Student: How can a small helical binder cover the oily side chains on this MG284/MPN403 family protein from an unclassified Mycoplasma while accommodating the polar groups among them?

The target sequence is: MAKNIQKMITYINLLNGENMQQNLLTEAQEKALYAQECAVVNNIFKLRDIFIKNLKSKIVNLETILRHKNDPEVSKQLEIETNKLKNDSSLVGLVLSLMKIQNSWIINKMYCDEETRYNKEWYTDYFSKTTFYKRKRDAIKEFIEIYFNYV

The 64-residue starting minibinder is: SPILIAAKFFAKLYYLVLENPGKPRKELKKIFKKEFKEFKKNKKYLGEYADEIVELVEKMIEDV

The predicted pose of the binder on its target:
Amino acid sequence: MAKNIQKMITYINLLNGENMQQNLLTEAQEKALYAQECAVVNNIFKLRDIFIKNLKSKIVNLETILRHKNDPEVSKQLEIETNKLKNDSSLVGLVLSLMKIQNSWIINKMYCDEETRYNKEWYTDYFSKTTFYKRKRDAIKEFIEIYFNYV
Amino acid sequence: SPILIAAKFFAKLYYLVLENPGKPRKELKKIFKKEFKEFKKNKKYLGEYADEIVELVEKMIEDV
């Protein structure tokens, strides 16, 4: 896992090899990269939403079958699917567990916590706007780095 | 897993951004559209999630 990140860093450096005196992105390039990183994270959580929606639908279907017919294999499958939902068996859950605590807390508030995920101003109880966007940047970059290490 | 297939495609797009620093958005979008054509060939492996996942990926590319 760490070797894949190092291989990516090495590859990027090799692509810029003939121009390696200056390996820094311009401010405009970094701004554009960050915009794409935010979009990617947003879509990763939309994928998680699709997974959860379909998992809930599967659970409802299994529950319906059991109401009409007692079937031990269906009951076992219902337990499996329910545990997936309870334990956040998605890759996102693993990534959040590996992140720095403040960063994972911010990502959770932005994308997962039903009390805050739809509120674009949830952070005003905790941060100034300037501080929040600095912390968000750190959280987004850490999330992406860890997430794509596992993909 | 259908979700992992989509996640791998997002990783591929992210690495393409990293590999092409400074490339204009218009050119990057052309590259993403080419990759999306290849991704759509895997639609049959997405199962019951297929339409939702393909729509999500398509919207992501259009927002580039």
């Amino acid at each position: 896992m760490a070797k894949n990140i190092q291989k990516m860093i090495t590859y990027i450096n090799l692509l810029n090899g003939e121009n390696m005196q200056q390996n820094l992105l311009t401010e405009a390039q970094e701004k554009a990269l960050y915009a794409q990183e935010c979009a990617v994270v947003n879509n990763i959580f939309k994928l998680r939403d699709i997974f959860i929606k379909n998992l809930k639908s599967k659970i409802v279907n299994l529950e319906t079958i059991l109401r009409h017919k007692n079937d031990p294999e269906v009951s076992k499958q219902l337990e499996i699917e329910t545990n997936k939902l309870k334990n956040d068996s998605s890759l996102v859950g693993l990534v959040l567990s590996l992140m720095k605590i403040q960063n994972s807390w911010i990502i959770n508030k932005m994308y997962c916590d039903e009390e805050t995920r739809y509120n674009k101003e949830w952070y005003t109880d905790y941060f100034s706007k300037t501080t929040f966007y600095k912390r968000k940047r750190d959280a987004i970059k850490e999330f992406i780095e860890i997430y794509f290490n596992y993909v | 897993s259908p979700i992992l297939i989509a996640a791998k495609f997002f990783a591929k797009l992210y690495y393409l951004v990293l590999e092409n620093p400074g490339k204009p958005r218009k050119e990057l979008k052309k590259i993403f559209k080419k990759e999306f054509k290849e991704f759509k060939k895997n639609k049959k492996y997405l199962g019951e999630y297929a339409d939702e996942i393909v729509e999500l990926v398509e919207k992501m590319i259009e927002d580039v």

Tutor: Its first and third helices lie against that mixed surface. All structures and effects here come from prediction and may not reflect real binding.

Student: Assess whether asparagine in place of binder Tyr15, lysine in place of Glu19 and histidine in place of Val64 damage binding.

Tutor: They don't; predicted binding improves, making this the current lead. Positions 15 and 19 release target Met8 and Tyr11, while His64 hydrogen-bonds to target Gln36. No single mutation can take the credit.

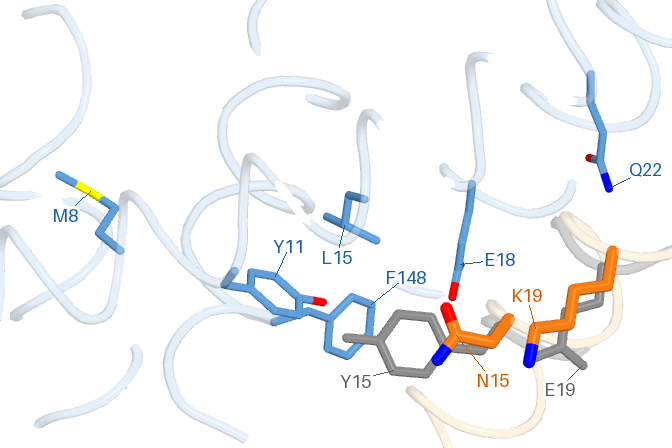
Asn15 and Lys19 near target Met8, Tyr11 and Gln22, with old side chains gray, new ones orange and target residues blue. The close-ups each come from a single predicted structure, whose polar contacts are dashed; the description keeps to bonds found in a majority of the models.

Student: With histidine in place of Ala7 and valine in place of His64, is the binder a weaker or stronger partner?

Tutor: Much stronger, the model suggests, so both are kept. In the first helix, His7 retains alanine's contacts with target Tyr147 and Val151, reaches Leu47 and Leu91, and hydrogen-bonds to Tyr147. That probably outweighs losing His64's hydrogen bond.

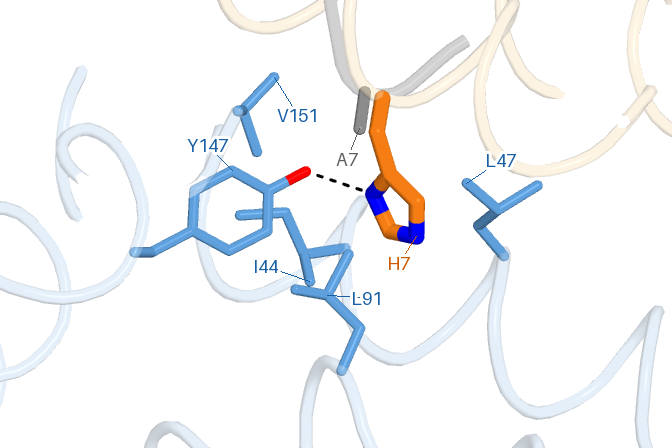
Histidine replacing Ala7, among target Leu47, Leu91, Tyr147 and Val151.

Student: Is the interaction likely to be reinforced by phenylalanine in place of Met60?

Tutor: No, it is predicted to be badly undermined. This third-helix position adds target Ala39 and Val40 to its contact with Asn43, but His7 loses target Val151 and Phe10 loses target Ile44. The ring may disturb the first helix's fit.

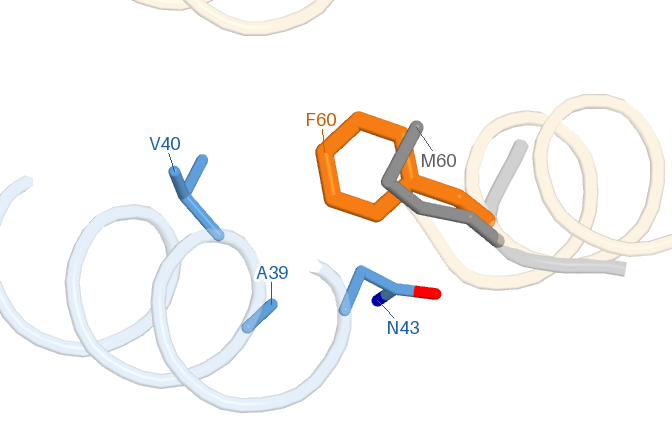
Phenylalanine replacing Met60, beside target Ala39, Val40 and Asn43.

Student: Would valine in place of His7 help or hurt?

Tutor: Hurt, and greatly, in the prediction. Valine touches target Tyr147 and Val151 but misses Leu47 and Leu91 and cannot hydrogen-bond to Tyr147. Histidine's reach and polar ring both seem useful.

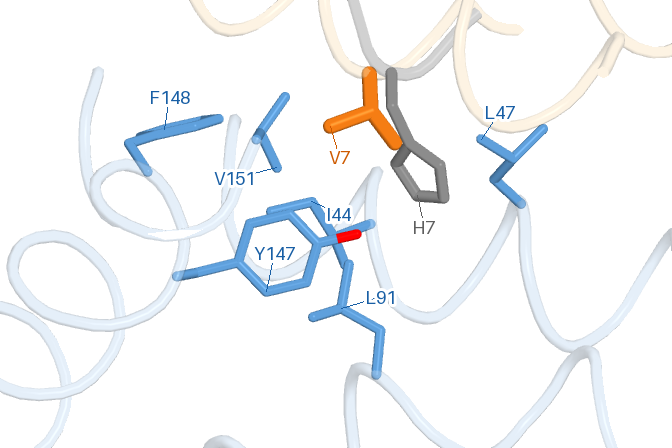
Valine replacing His7, near target Leu47, Leu91, Tyr147 and Val151.

Student: Does lysine in place of Ala11 weaken binding?

Tutor: No, it strengthens predicted binding and joins the lead. Like alanine, it rests against target Phe148 and Val151, but it also hydrogen-bonds to their backbone, plausibly anchoring the first helix at the target's chain end.

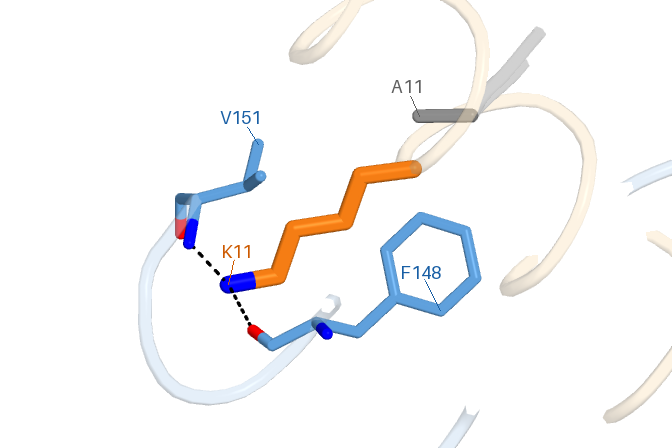
Lysine replacing Ala11, against target Phe148 and Val151.

Student: Assess whether tyrosine in place of Phe10, arginine in place of Glu48 and aspartate in place of Glu52 damage binding.

Tutor: They do; predicted binding suffers heavily. Tyr10 trades target Leu47 for Phe148, and Arg48 forfeits a salt bridge to target Lys58. The shorter Asp52 loses both the salt bridge to target Lys53 and the hydrogen bond to Asn54. Blame cannot be apportioned.

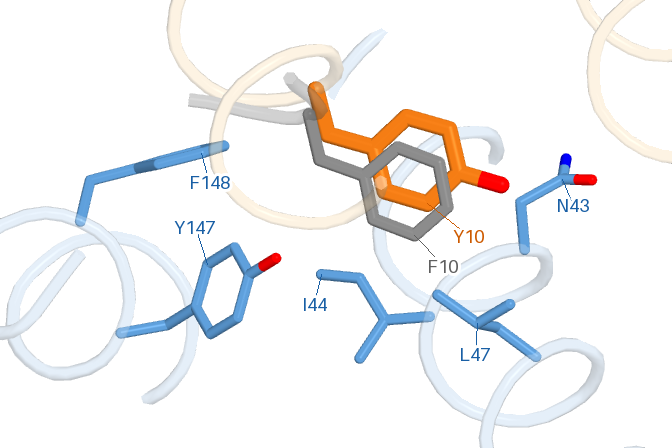
Tyrosine replacing Phe10, near target Asn43, Ile44, Leu47 and Phe148.

Student: Is the variant with tryptophan in place of Met60 a weaker or stronger partner?

Tutor: Stronger, by prediction, and it becomes the lead. Tryptophan covers target Val40 as well as Asn43, and binder Tyr14 also reaches Val40. Phenylalanine covered both too, so ring shape may matter, though these contacts don't explain the difference.

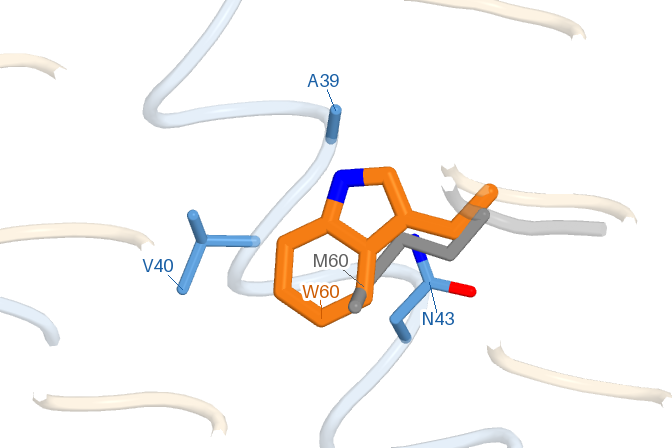
Tryptophan replacing Met60, beside target Val40 and Asn43.

Student: Is the interaction likely to be reinforced by glutamine in place of Leu56?

Tutor: No, the model has it undermined. In the third helix, leucine nestles against target Lys46, Leu47 and Ile50. Glutamine gains a hydrogen bond to target Asn43 but loses Leu47, apparently a poor exchange on this oily patch.

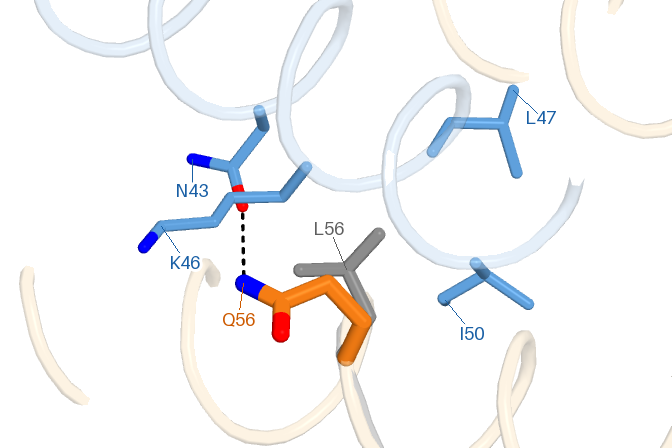
Glutamine replacing Leu56, near target Asn43, Lys46, Leu47 and Ile50.

Student: Would aspartate in place of Ile3 and histidine in place of Trp60 help or hurt?

Tutor: Neither, really, as modelled, so the lead stands. Asp3 hydrogen-bonds to target Leu91's backbone and His60 to target Asn43, while Ala6 and His7 lose target Leu47. Gains and losses may cancel.

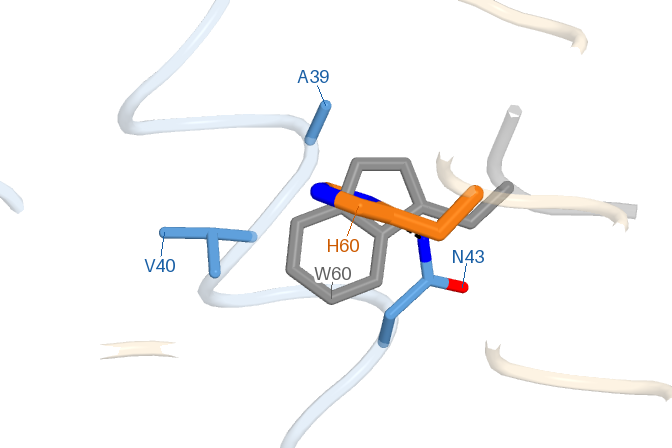
Histidine replacing Trp60, beside target Ala39, Val40 and Asn43.

Student: Does asparagine in place of Glu52 weaken binding?

Tutor: No, predicted binding looks unaffected, and the lead keeps glutamate. Asparagine still touches target Ile50 but drops the bonds to Lys53 and Asn54. These seem dispensable, perhaps because water competes for such polar groups.

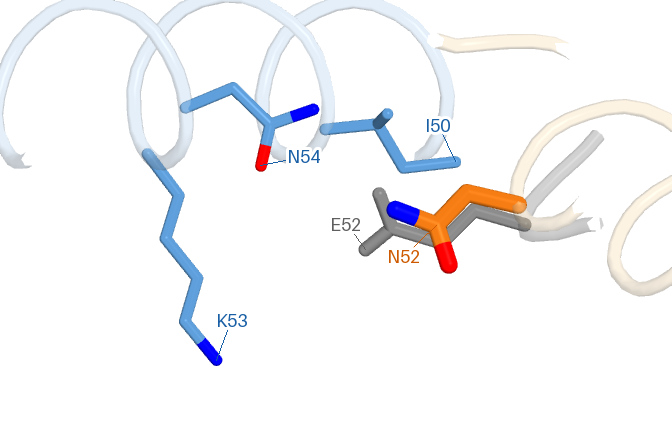
Asparagine replacing Glu52, near target Ile50, Lys53 and Asn54.

Student: Assess whether leucine in place of Val17 and aspartate in place of Leu56 damage binding.

Tutor: They do; computed binding suffers. Leu17 touches target Gln36 just as valine does. Asp56 stays beside the oppositely charged target Lys46 but abandons Leu47 and Ile50. As with glutamine, lost hydrophobic contact is the likely cost.

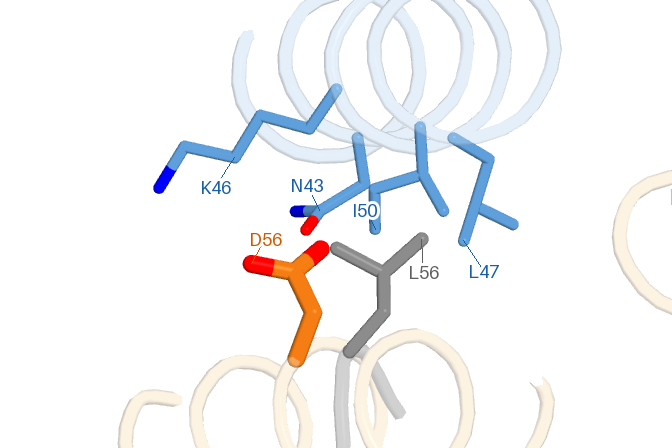
Aspartate replacing Leu56, near target Lys46, Leu47 and Ile50.

Student: With methionine in place of Lys11 and asparagine in place of Tyr49, is the binder a weaker or stronger partner?

Tutor: Apparently neither, in the model, so the lead is unchanged. Met11 gives up lysine's backbone hydrogen bonds but adds target Tyr147, while Asn49 trades target Phe51 for Ile50. Extra packing may compensate for the missing bonds.

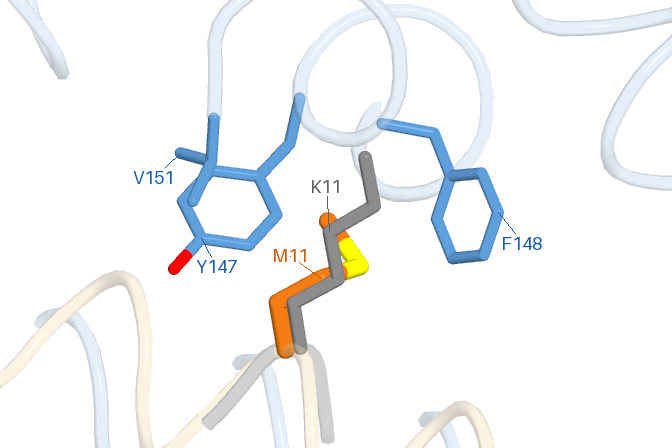
Methionine replacing Lys11, against target Tyr147, Phe148 and Val151.

Student: Is the interaction likely to be reinforced by leucine in place of His7, glutamine in place of Glu48 and isoleucine in place of Trp60?

Tutor: No, it is expected to be severely undermined. The model cannot place this binder reliably, so its contacts are unknown. Removing two interface rings and the charge that pairs with target Lys58 could all contribute.

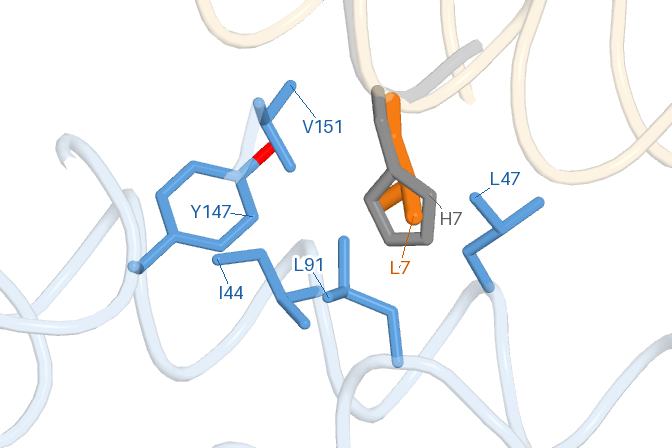
Leucine replacing His7, with target Leu47, Leu91, Tyr147 and Val151.

Student: Would glutamate in place of Ile3, isoleucine in place of Lys8 and isoleucine in place of Pro21 help or hurt?

Tutor: Help, the prediction says, and all three enter the lead. Glu3 keeps target Phe51, adds Ser90 and Leu91, and hydrogen-bonds to Leu91's backbone. Ile8 lets go of target Val151. In the loop, Ile21 settles against target Leu25 and Gln29, whereas proline only grazes Gln29. Either end of the first helix could supply the gain.

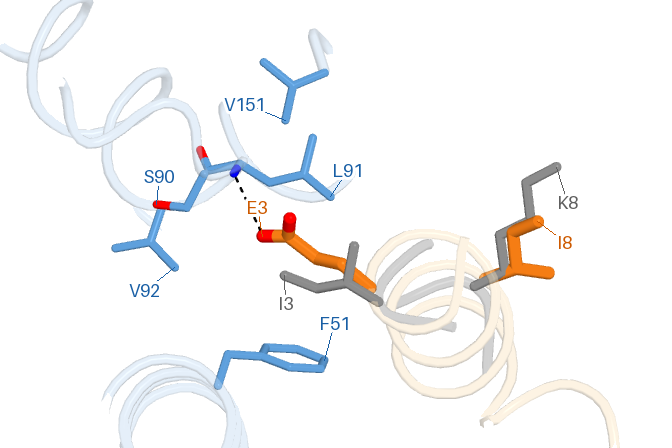
Glutamate replacing Ile3 and isoleucine replacing Lys8, with target Phe51, Ser90, Leu91 and Val151.

Student: Do serine in place of Pro2, asparagine in place of Glu3 and tyrosine in place of Trp60 weaken binding?

Tutor: Yes, in the model they do. Ser2 loses target Phe51, and Asn3 loses target Ser90 and Leu91, hydrogen bond included. Tyr60 touches the same target residues as Phe60. A looser helix tip or the different ring could be responsible.

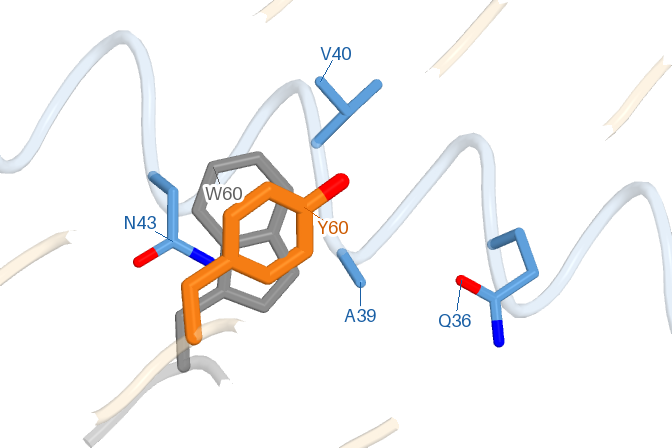
Tyrosine replacing Trp60, beside target Ala39, Val40 and Asn43.

Student: Assess whether isoleucine in place of both Glu3 and His7, with leucine in place of Ile21, damages binding.

Tutor: It does; predicted binding suffers. Both isoleucines lose target Leu91 and the hydrogen bonds their polar predecessors make, probably the main cost. Leu21 trades target Gln29 for Leu33.

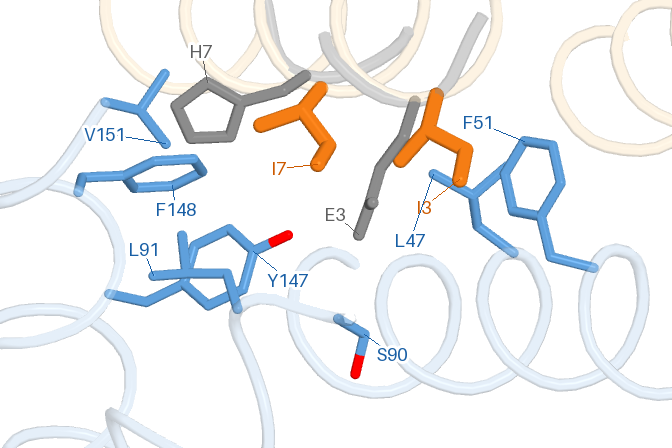
Isoleucines replacing Glu3 and His7, near target Phe51, Leu91, Tyr147 and Val151.

Student: Which design comes out best overall?

Tutor: The current lead, predicted to bind far better than the start. It carries Glu3, His7, Ile8, Lys11, Asn15, Lys19, Ile21 and Trp60.

Its sequence is: SPELIAHIFFKKLYNLVLKNIGKPRKELKKIFKKEFKEFKKNKKYLGEYADEIVELVEKWIEDV

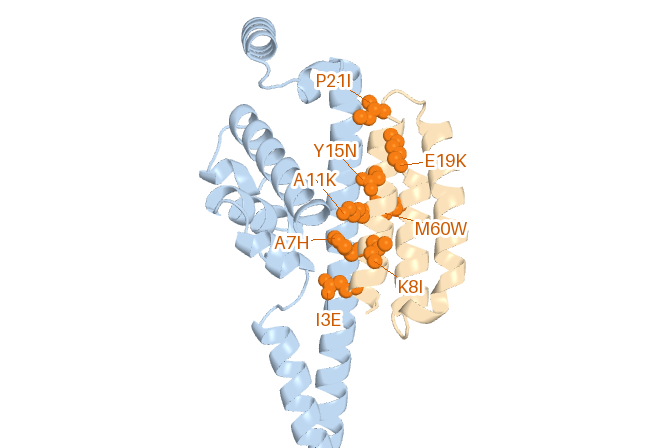
The final complex, with the target pale blue, the binder pale orange and side chains differing from the start as orange spheres.

Student: What does this target want from a binder?

Tutor: The predictions favor hydrophobic packing with well-placed polar groups. The clearest preferences are histidine at binder position 7 against target Leu91 and Tyr147, leucine at 56 over target Leu47 and Ile50, and tryptophan at 60 over target Val40 and Asn43. Position 11 favors a long side chain such as lysine beside target Phe148.

Glu3 and Ile21 look useful, though their evidence comes from combined mutations. Phe10 and Tyr14 hold the middle of the interface, on target Ile44 and Phe148, without being tested individually, while the salt bridge from 52 seems optional. The predictions argue against aliphatic residues at 7, polar ones at 56 and phenylalanine at 60.